Antibody Fv edits against a Cro/C1-type helix-turn-helix domain

The target, a Cro/C1-type helix-turn-helix domain from Eubacteriales: MRYRLKEARLKRQLTQQEVATYIGISQRNYCDIERNKSNPSWTVAQRLENFFGVPASELLAEGEEEPV

The starting antibody Fv, with heavy-chain and light-chain variable domains: VH: QVQLVESGGGVVRPGRSLRLSCAASGFTFDDDYENWVRQAPGKGLEWVAYINYYDGEKYYRDSVKGRFTISRDDSKNTLYLQMNSLRTEDTAVYYCARVVMESGYGYGPPDPKIVWGLGTTVTVSS VL: DIVMTQSPLSLSVTPGEPASISCRSSQSHGSSNGSKLVDWYLQKPGHSPQLLIYLVSNRASGVPDRFSGSGSGTEYTLKISRVEAEDVGVYYCMQRGQNSWTFGQGTKLEIK

The site centres on target residues K6 to E18, where the loop Q13, L14 and T15 joins two helices. Target Y22, Q27 and F51 also line it. Numbering is sequential along each chain and follows no antibody scheme.

All structures and effects of edits described here come from computation, not measurement. Each round is compared with the template, the best design so far.

1. Heavy-chain G106F with light-chain N33W is predicted to weaken binding, so the starting design remains the template. The glycine, in CDR-H3, only grazes target Q16, Q27 and C31, and the asparagine, in CDR-L1, has no stable contact. The variant has no reliable modelled pose. Two large rings may crowd the interface or reshape the loops, but the contacts cannot show this.

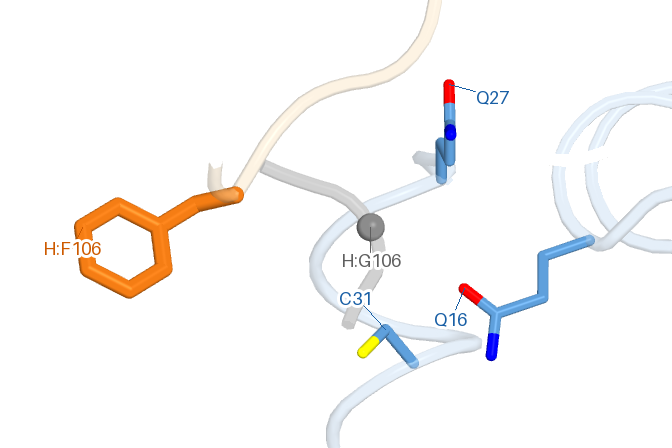
Heavy-chain G106F laid onto the template's pose near target Q16, Q27 and C31, with the old residue gray, the new one orange and the target blue. Only one of the repeated predictions is pictured each time, with dashes for its possible hydrogen bonds; the discussion ignores those that don't recur across predictions.

2. Heavy-chain Y33I with light-chain S32I and G97Q leaves computed binding about the same, and the template is kept. In CDR-H1, isoleucine rests against target L10 and Q13 as the tyrosine did, suggesting that an aliphatic side chain can do this job. The two light-chain positions make little contact before or after. Elsewhere, some hydrogen bonds form while others disappear.

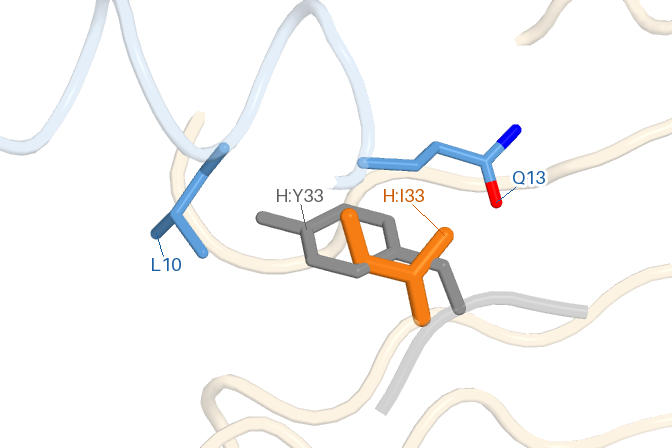
Heavy-chain Y33I beside target L10 and Q13.

3. Heavy-chain M101E and E102S are favored by the calculation, and both enter the template. In CDR-H3, the methionine lay along target Q13, L14 and T15. The new glutamate hydrogen-bonds to target T15 and Q27 and to the backbone of Q16 and Q17. It takes over the Q16 backbone bond from heavy-chain position 102, where serine now only brushes target Q27. A carboxylate suits the exposed backbone NH groups at the start of a helix, so moving it by one residue plausibly improves the fit, though neither edit is tested alone.

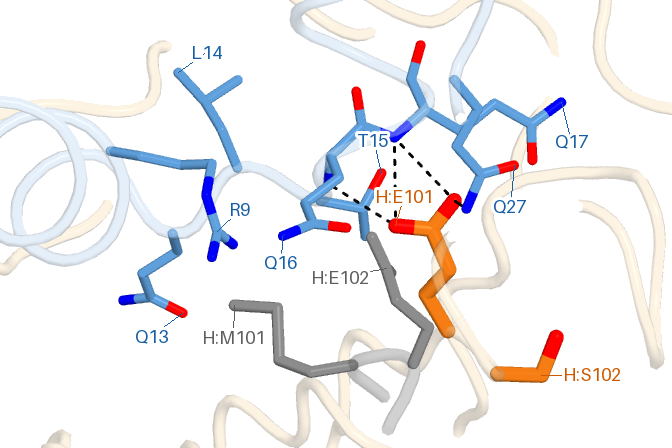
Heavy-chain M101E and E102S with target T15, Q16, Q17 and Q27.

4. With light-chain L37V and R96D, predicted binding is much weaker, and both edits are dropped. In the template, the CDR-L1 leucine sits against target R12, L14 and F51. The CDR-L3 arginine forms a salt bridge with target E18 and hydrogen-bonds to R12 and the Q13 backbone. The variant cannot be placed with confidence. Aspartate probably brings a negative charge toward E18, while the shorter valine may fill its space less well.

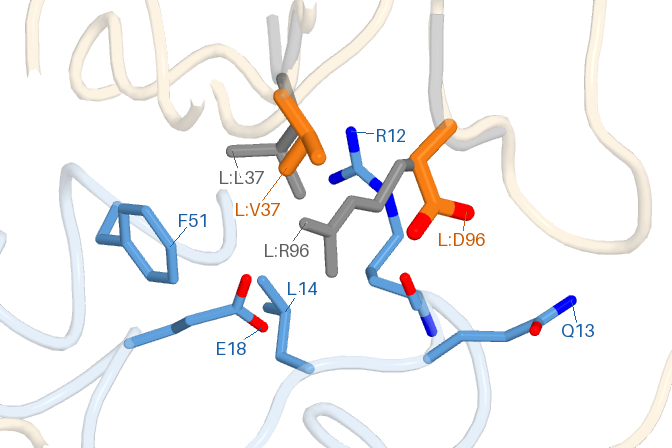
Light-chain R96D and L37V laid onto the template's pose, with target R12, Q13, L14, E18 and F51.

5. Light-chain S35H and L55I are disfavored by the calculation and are not kept. The CDR-L1 histidine retains serine's hydrogen bonds to target Y22 and the F51 backbone. The CDR-L2 isoleucine reaches target L14 and Y22 as well as E18. These local contacts do not explain the decline. Losses elsewhere, including the backbone hydrogen bond from light-chain R96 to target R12, may reflect a shift in how the Fv sits.

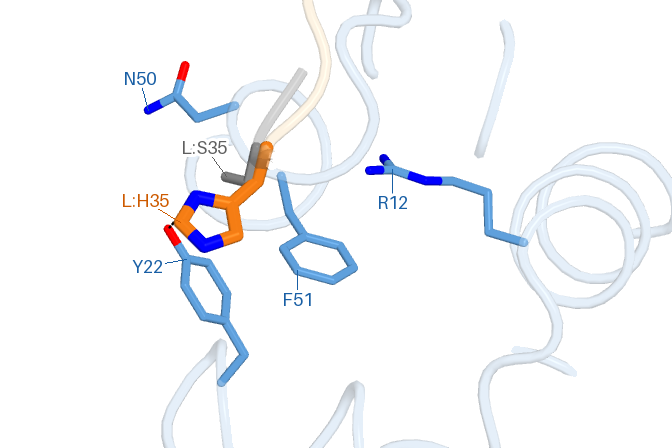
Light-chain S35H among target R12, Y22, N50 and F51.

6. Heavy-chain Y50T and D111E send computed binding sharply down, leaving the template unchanged. The CDR-H2 tyrosine hydrogen-bonds to the target L10 backbone and leans on Q13, whereas the aspartate hardly meets target Q17. No dependable pose emerges for the variant. Threonine's much shorter reach is the likelier cause, although the pair is not separated.

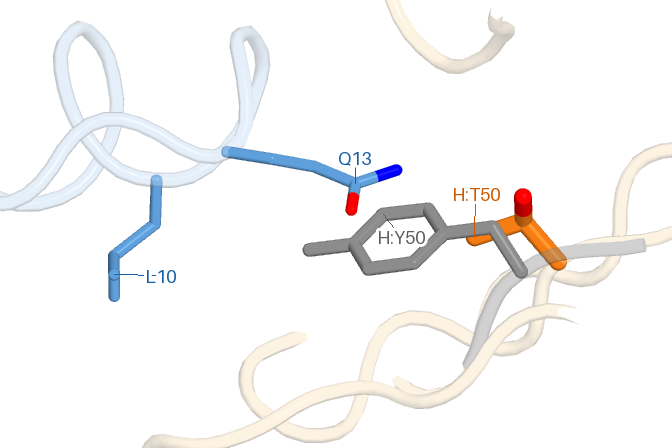
Heavy-chain Y50T next to target L10 and Q13.

7. Light-chain G97Y and W101Q, both in CDR-L3, are predicted to weaken binding greatly and are discarded. The tryptophan lies against target Q13, and the glycine skims K11 and R12. The variant's placement is uncertain. Losing the broad ring beside Q13 could be responsible, as could fitting a tyrosine into a glycine's space.

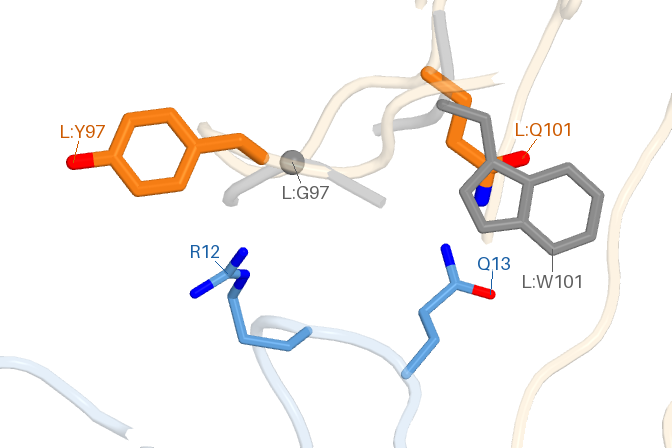
Light-chain G97Y and W101Q overlaid on the template's pose, with target R12 and Q13.

8. Heavy-chain Y33D with light-chain N58S is strongly disfavored by the calculation, so the template stands. The tyrosine covers target L10, Q13 and L14 and hydrogen-bonds to R9 and the L14 backbone, while the asparagine only grazes target T21. There is no trustworthy pose to inspect, but a short, charged aspartate is probably a poor partner for the two leucines.

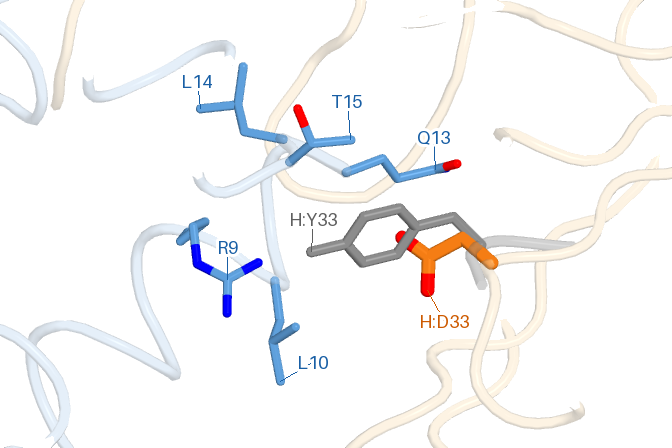
Heavy-chain Y33D overlaid on the template's pose, with target R9, L10, Q13 and L14.

9. With heavy-chain Y54H and light-chain L37Y, computed binding goes up, and this variant becomes the template. The CDR-H2 histidine keeps contact with target L10 but gives up K6 and E66. The new light-chain tyrosine preserves leucine's contacts with target R12, L14 and F51 and adds a hydrogen bond to the F51 backbone. Its neighbour, light-chain K36, gains one to the target N50 backbone. These bonds may account for the gain, but the histidine could also contribute.

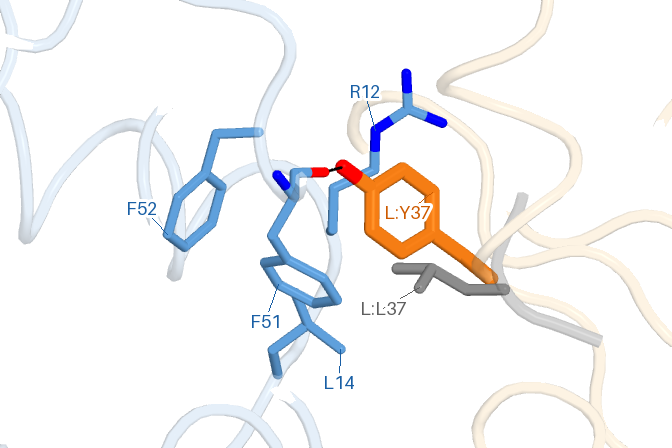
Light-chain L37Y with target R12, L14, F51 and F52.

10. Light-chain R96S, S100G and W101Y make predicted binding far weaker, and none is retained. The variant has no reliable pose. Serine is unlikely to replace the arginine's contacts with target R12, Q13 and L14, and it cannot form the E18 salt bridge. The other two edits trim side chains near target Q13 and may add to the loss.

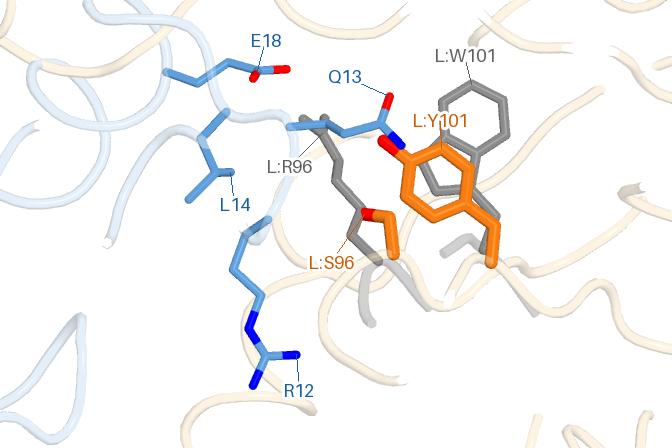
Light-chain R96S and W101Y laid onto the template's pose, with target R12, Q13, L14 and E18.

11. Heavy-chain Y33P with light-chain R96L and Q98H brings computed binding steeply down, and the template is unchanged. With no confident placement, the reasons are inferred from the old contacts. Proline may distort CDR-H1 and uncover target L10 and L14, while leucine offers no charge to pair with target E18. The replaced glutamine had only marginal contact with target K11 and R12.

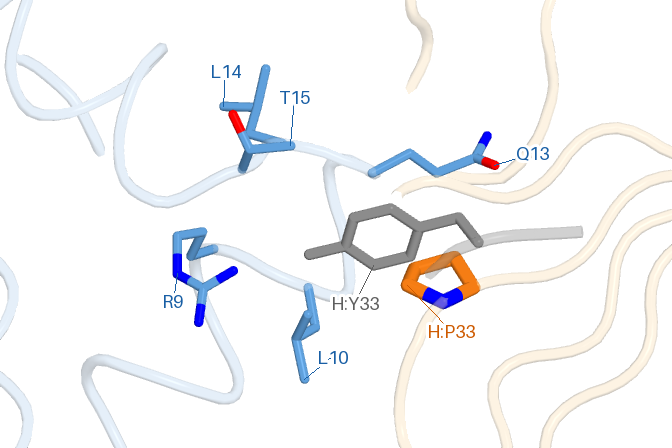
Heavy-chain Y33P near target R9, L10, Q13 and L14.

12. Light-chain R96Y and G97S are heavily disfavored by the calculation and are set aside. Again the pose is unresolved. The glycine makes little contact, so suspicion falls on the loss of the arginine and its bonds to target E18 and the Q13 backbone. Acidic, small polar, aliphatic and aromatic replacements have all accompanied large declines, though always alongside other edits.

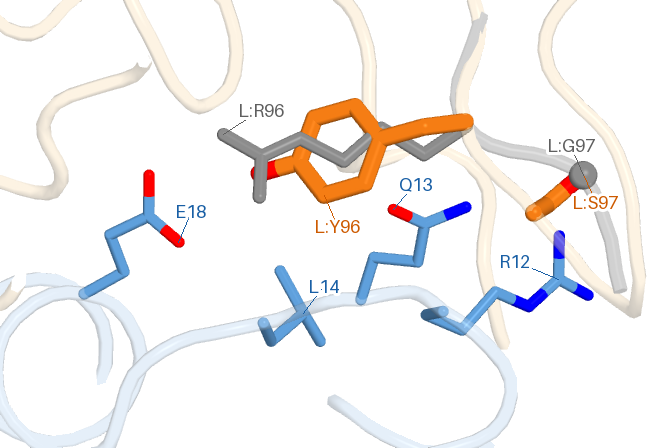
Light-chain R96Y and G97S overlaid on the template's pose, with target R12, Q13, L14 and E18.

13. Heavy-chain E101S with light-chain W101T is predicted to weaken binding severely, so neither edit is carried forward. In this template, the glutamate forms a salt bridge with target R9 and hydrogen-bonds to the Q16 backbone, and the tryptophan flanks target Q13. The variant cannot be positioned reliably. Both replacements may be too small to reach the old partners.

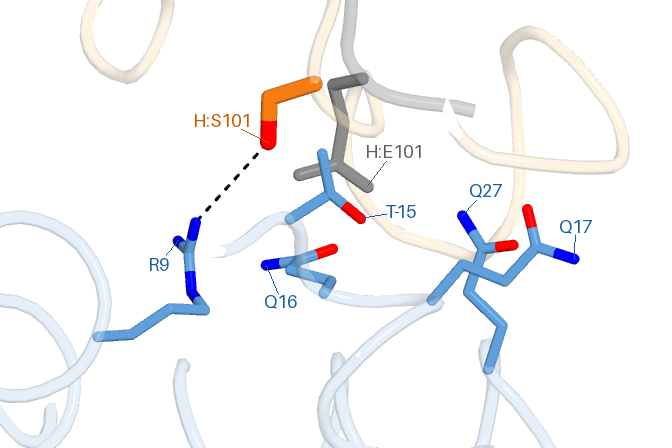
Heavy-chain E101S laid onto the template's pose, with target R9, T15, Q16, Q17 and Q27.

14. With heavy-chain N52I and light-chain N99W, predicted binding is weaker, and the template stays. The isoleucine makes fuller contact with target L10 than the asparagine did. The tryptophan keeps the backbone hydrogen bond with target K11 and adds packing against L10 and K11. However, heavy-chain H54 loses target L10, and heavy-chain E101 loses its salt bridge to target R9. The added bulk may displace existing contacts.

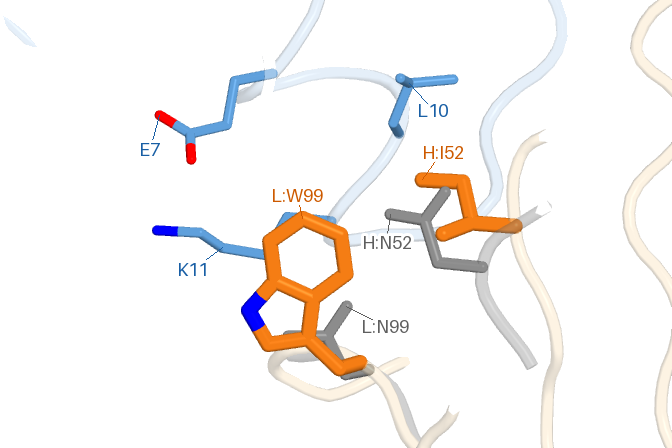
Light-chain N99W and heavy-chain N52I around target E7, L10 and K11.

15. Heavy-chain Y33M with light-chain Y37L and Q98D is predicted to strengthen binding, and all three edits enter the template. Methionine covers target L10, Q13 and L14 without the tyrosine's hydrogen bonds. Light-chain position 37 returns to leucine, keeping its packing but losing the bond to the target F51 backbone. The aspartate forms a salt bridge with target K11, which glutamine only brushed, and heavy-chain Y50 and Y53 regain contacts with target L10. The new charge pair is a plausible contributor, but no single edit can be credited.

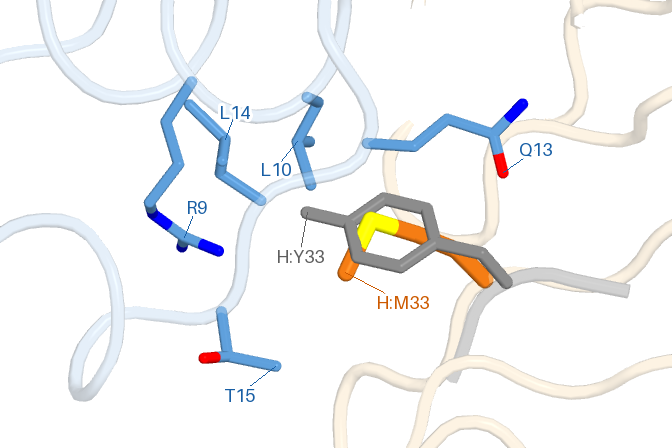
Heavy-chain Y33M beside target R9, L10, Q13 and L14.

The best design overall comes from round 15: VH: QVQLVESGGGVVRPGRSLRLSCAASGFTFDDDMENWVRQAPGKGLEWVAYINYHDGEKYYRDSVKGRFTISRDDSKNTLYLQMNSLRTEDTAVYYCARVVESSGYGYGPPDPKIVWGLGTTVTVSS VL: DIVMTQSPLSLSVTPGEPASISCRSSQSHGSSNGSKLVDWYLQKPGHSPQLLIYLVSNRASGVPDRFSGSGSGTEYTLKISRVEAEDVGVYYCMQRGDNSWTFGQGTKLEIK

It differs from the start by heavy-chain Y33M, Y54H, M101E and E102S and light-chain Q98D. Its predicted binding is much stronger than the starting design's, and its interface is modelled with moderate confidence.

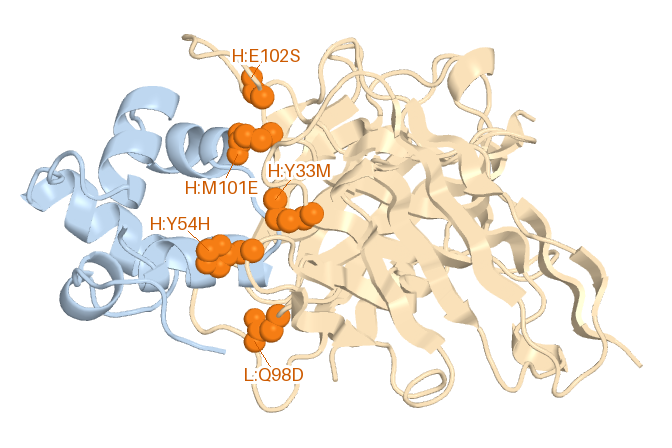
The whole final complex, with the target pale blue, the binder pale orange and the side chains that differ from the start as orange spheres.

The predictions favor a binder that surrounds the target's Q13 loop and matches the polar groups on either side. Because every round combines edits, each preference is an inference. The best supported is arginine at light-chain 96, facing target E18 and the Q13 backbone. Glutamate is favored at heavy-chain 101, by the backbone of target Q16 and Q17, and aspartate at light-chain 98, by target K11.

For packing, the predictions favor a sizeable hydrophobic side chain at heavy-chain 33 over target L10 and L14, with heavy-chain Y50 and light-chain W101 keeping their rings against target Q13. Light-chain 37 accepts leucine or tyrosine against target R12, L14 and F51. The calculations argue against replacing light-chain R96, shrinking those two rings, or putting aspartate or proline at heavy-chain 33. They also discourage adding bulk simply to gain contacts, since extra local packing can accompany weaker predicted binding.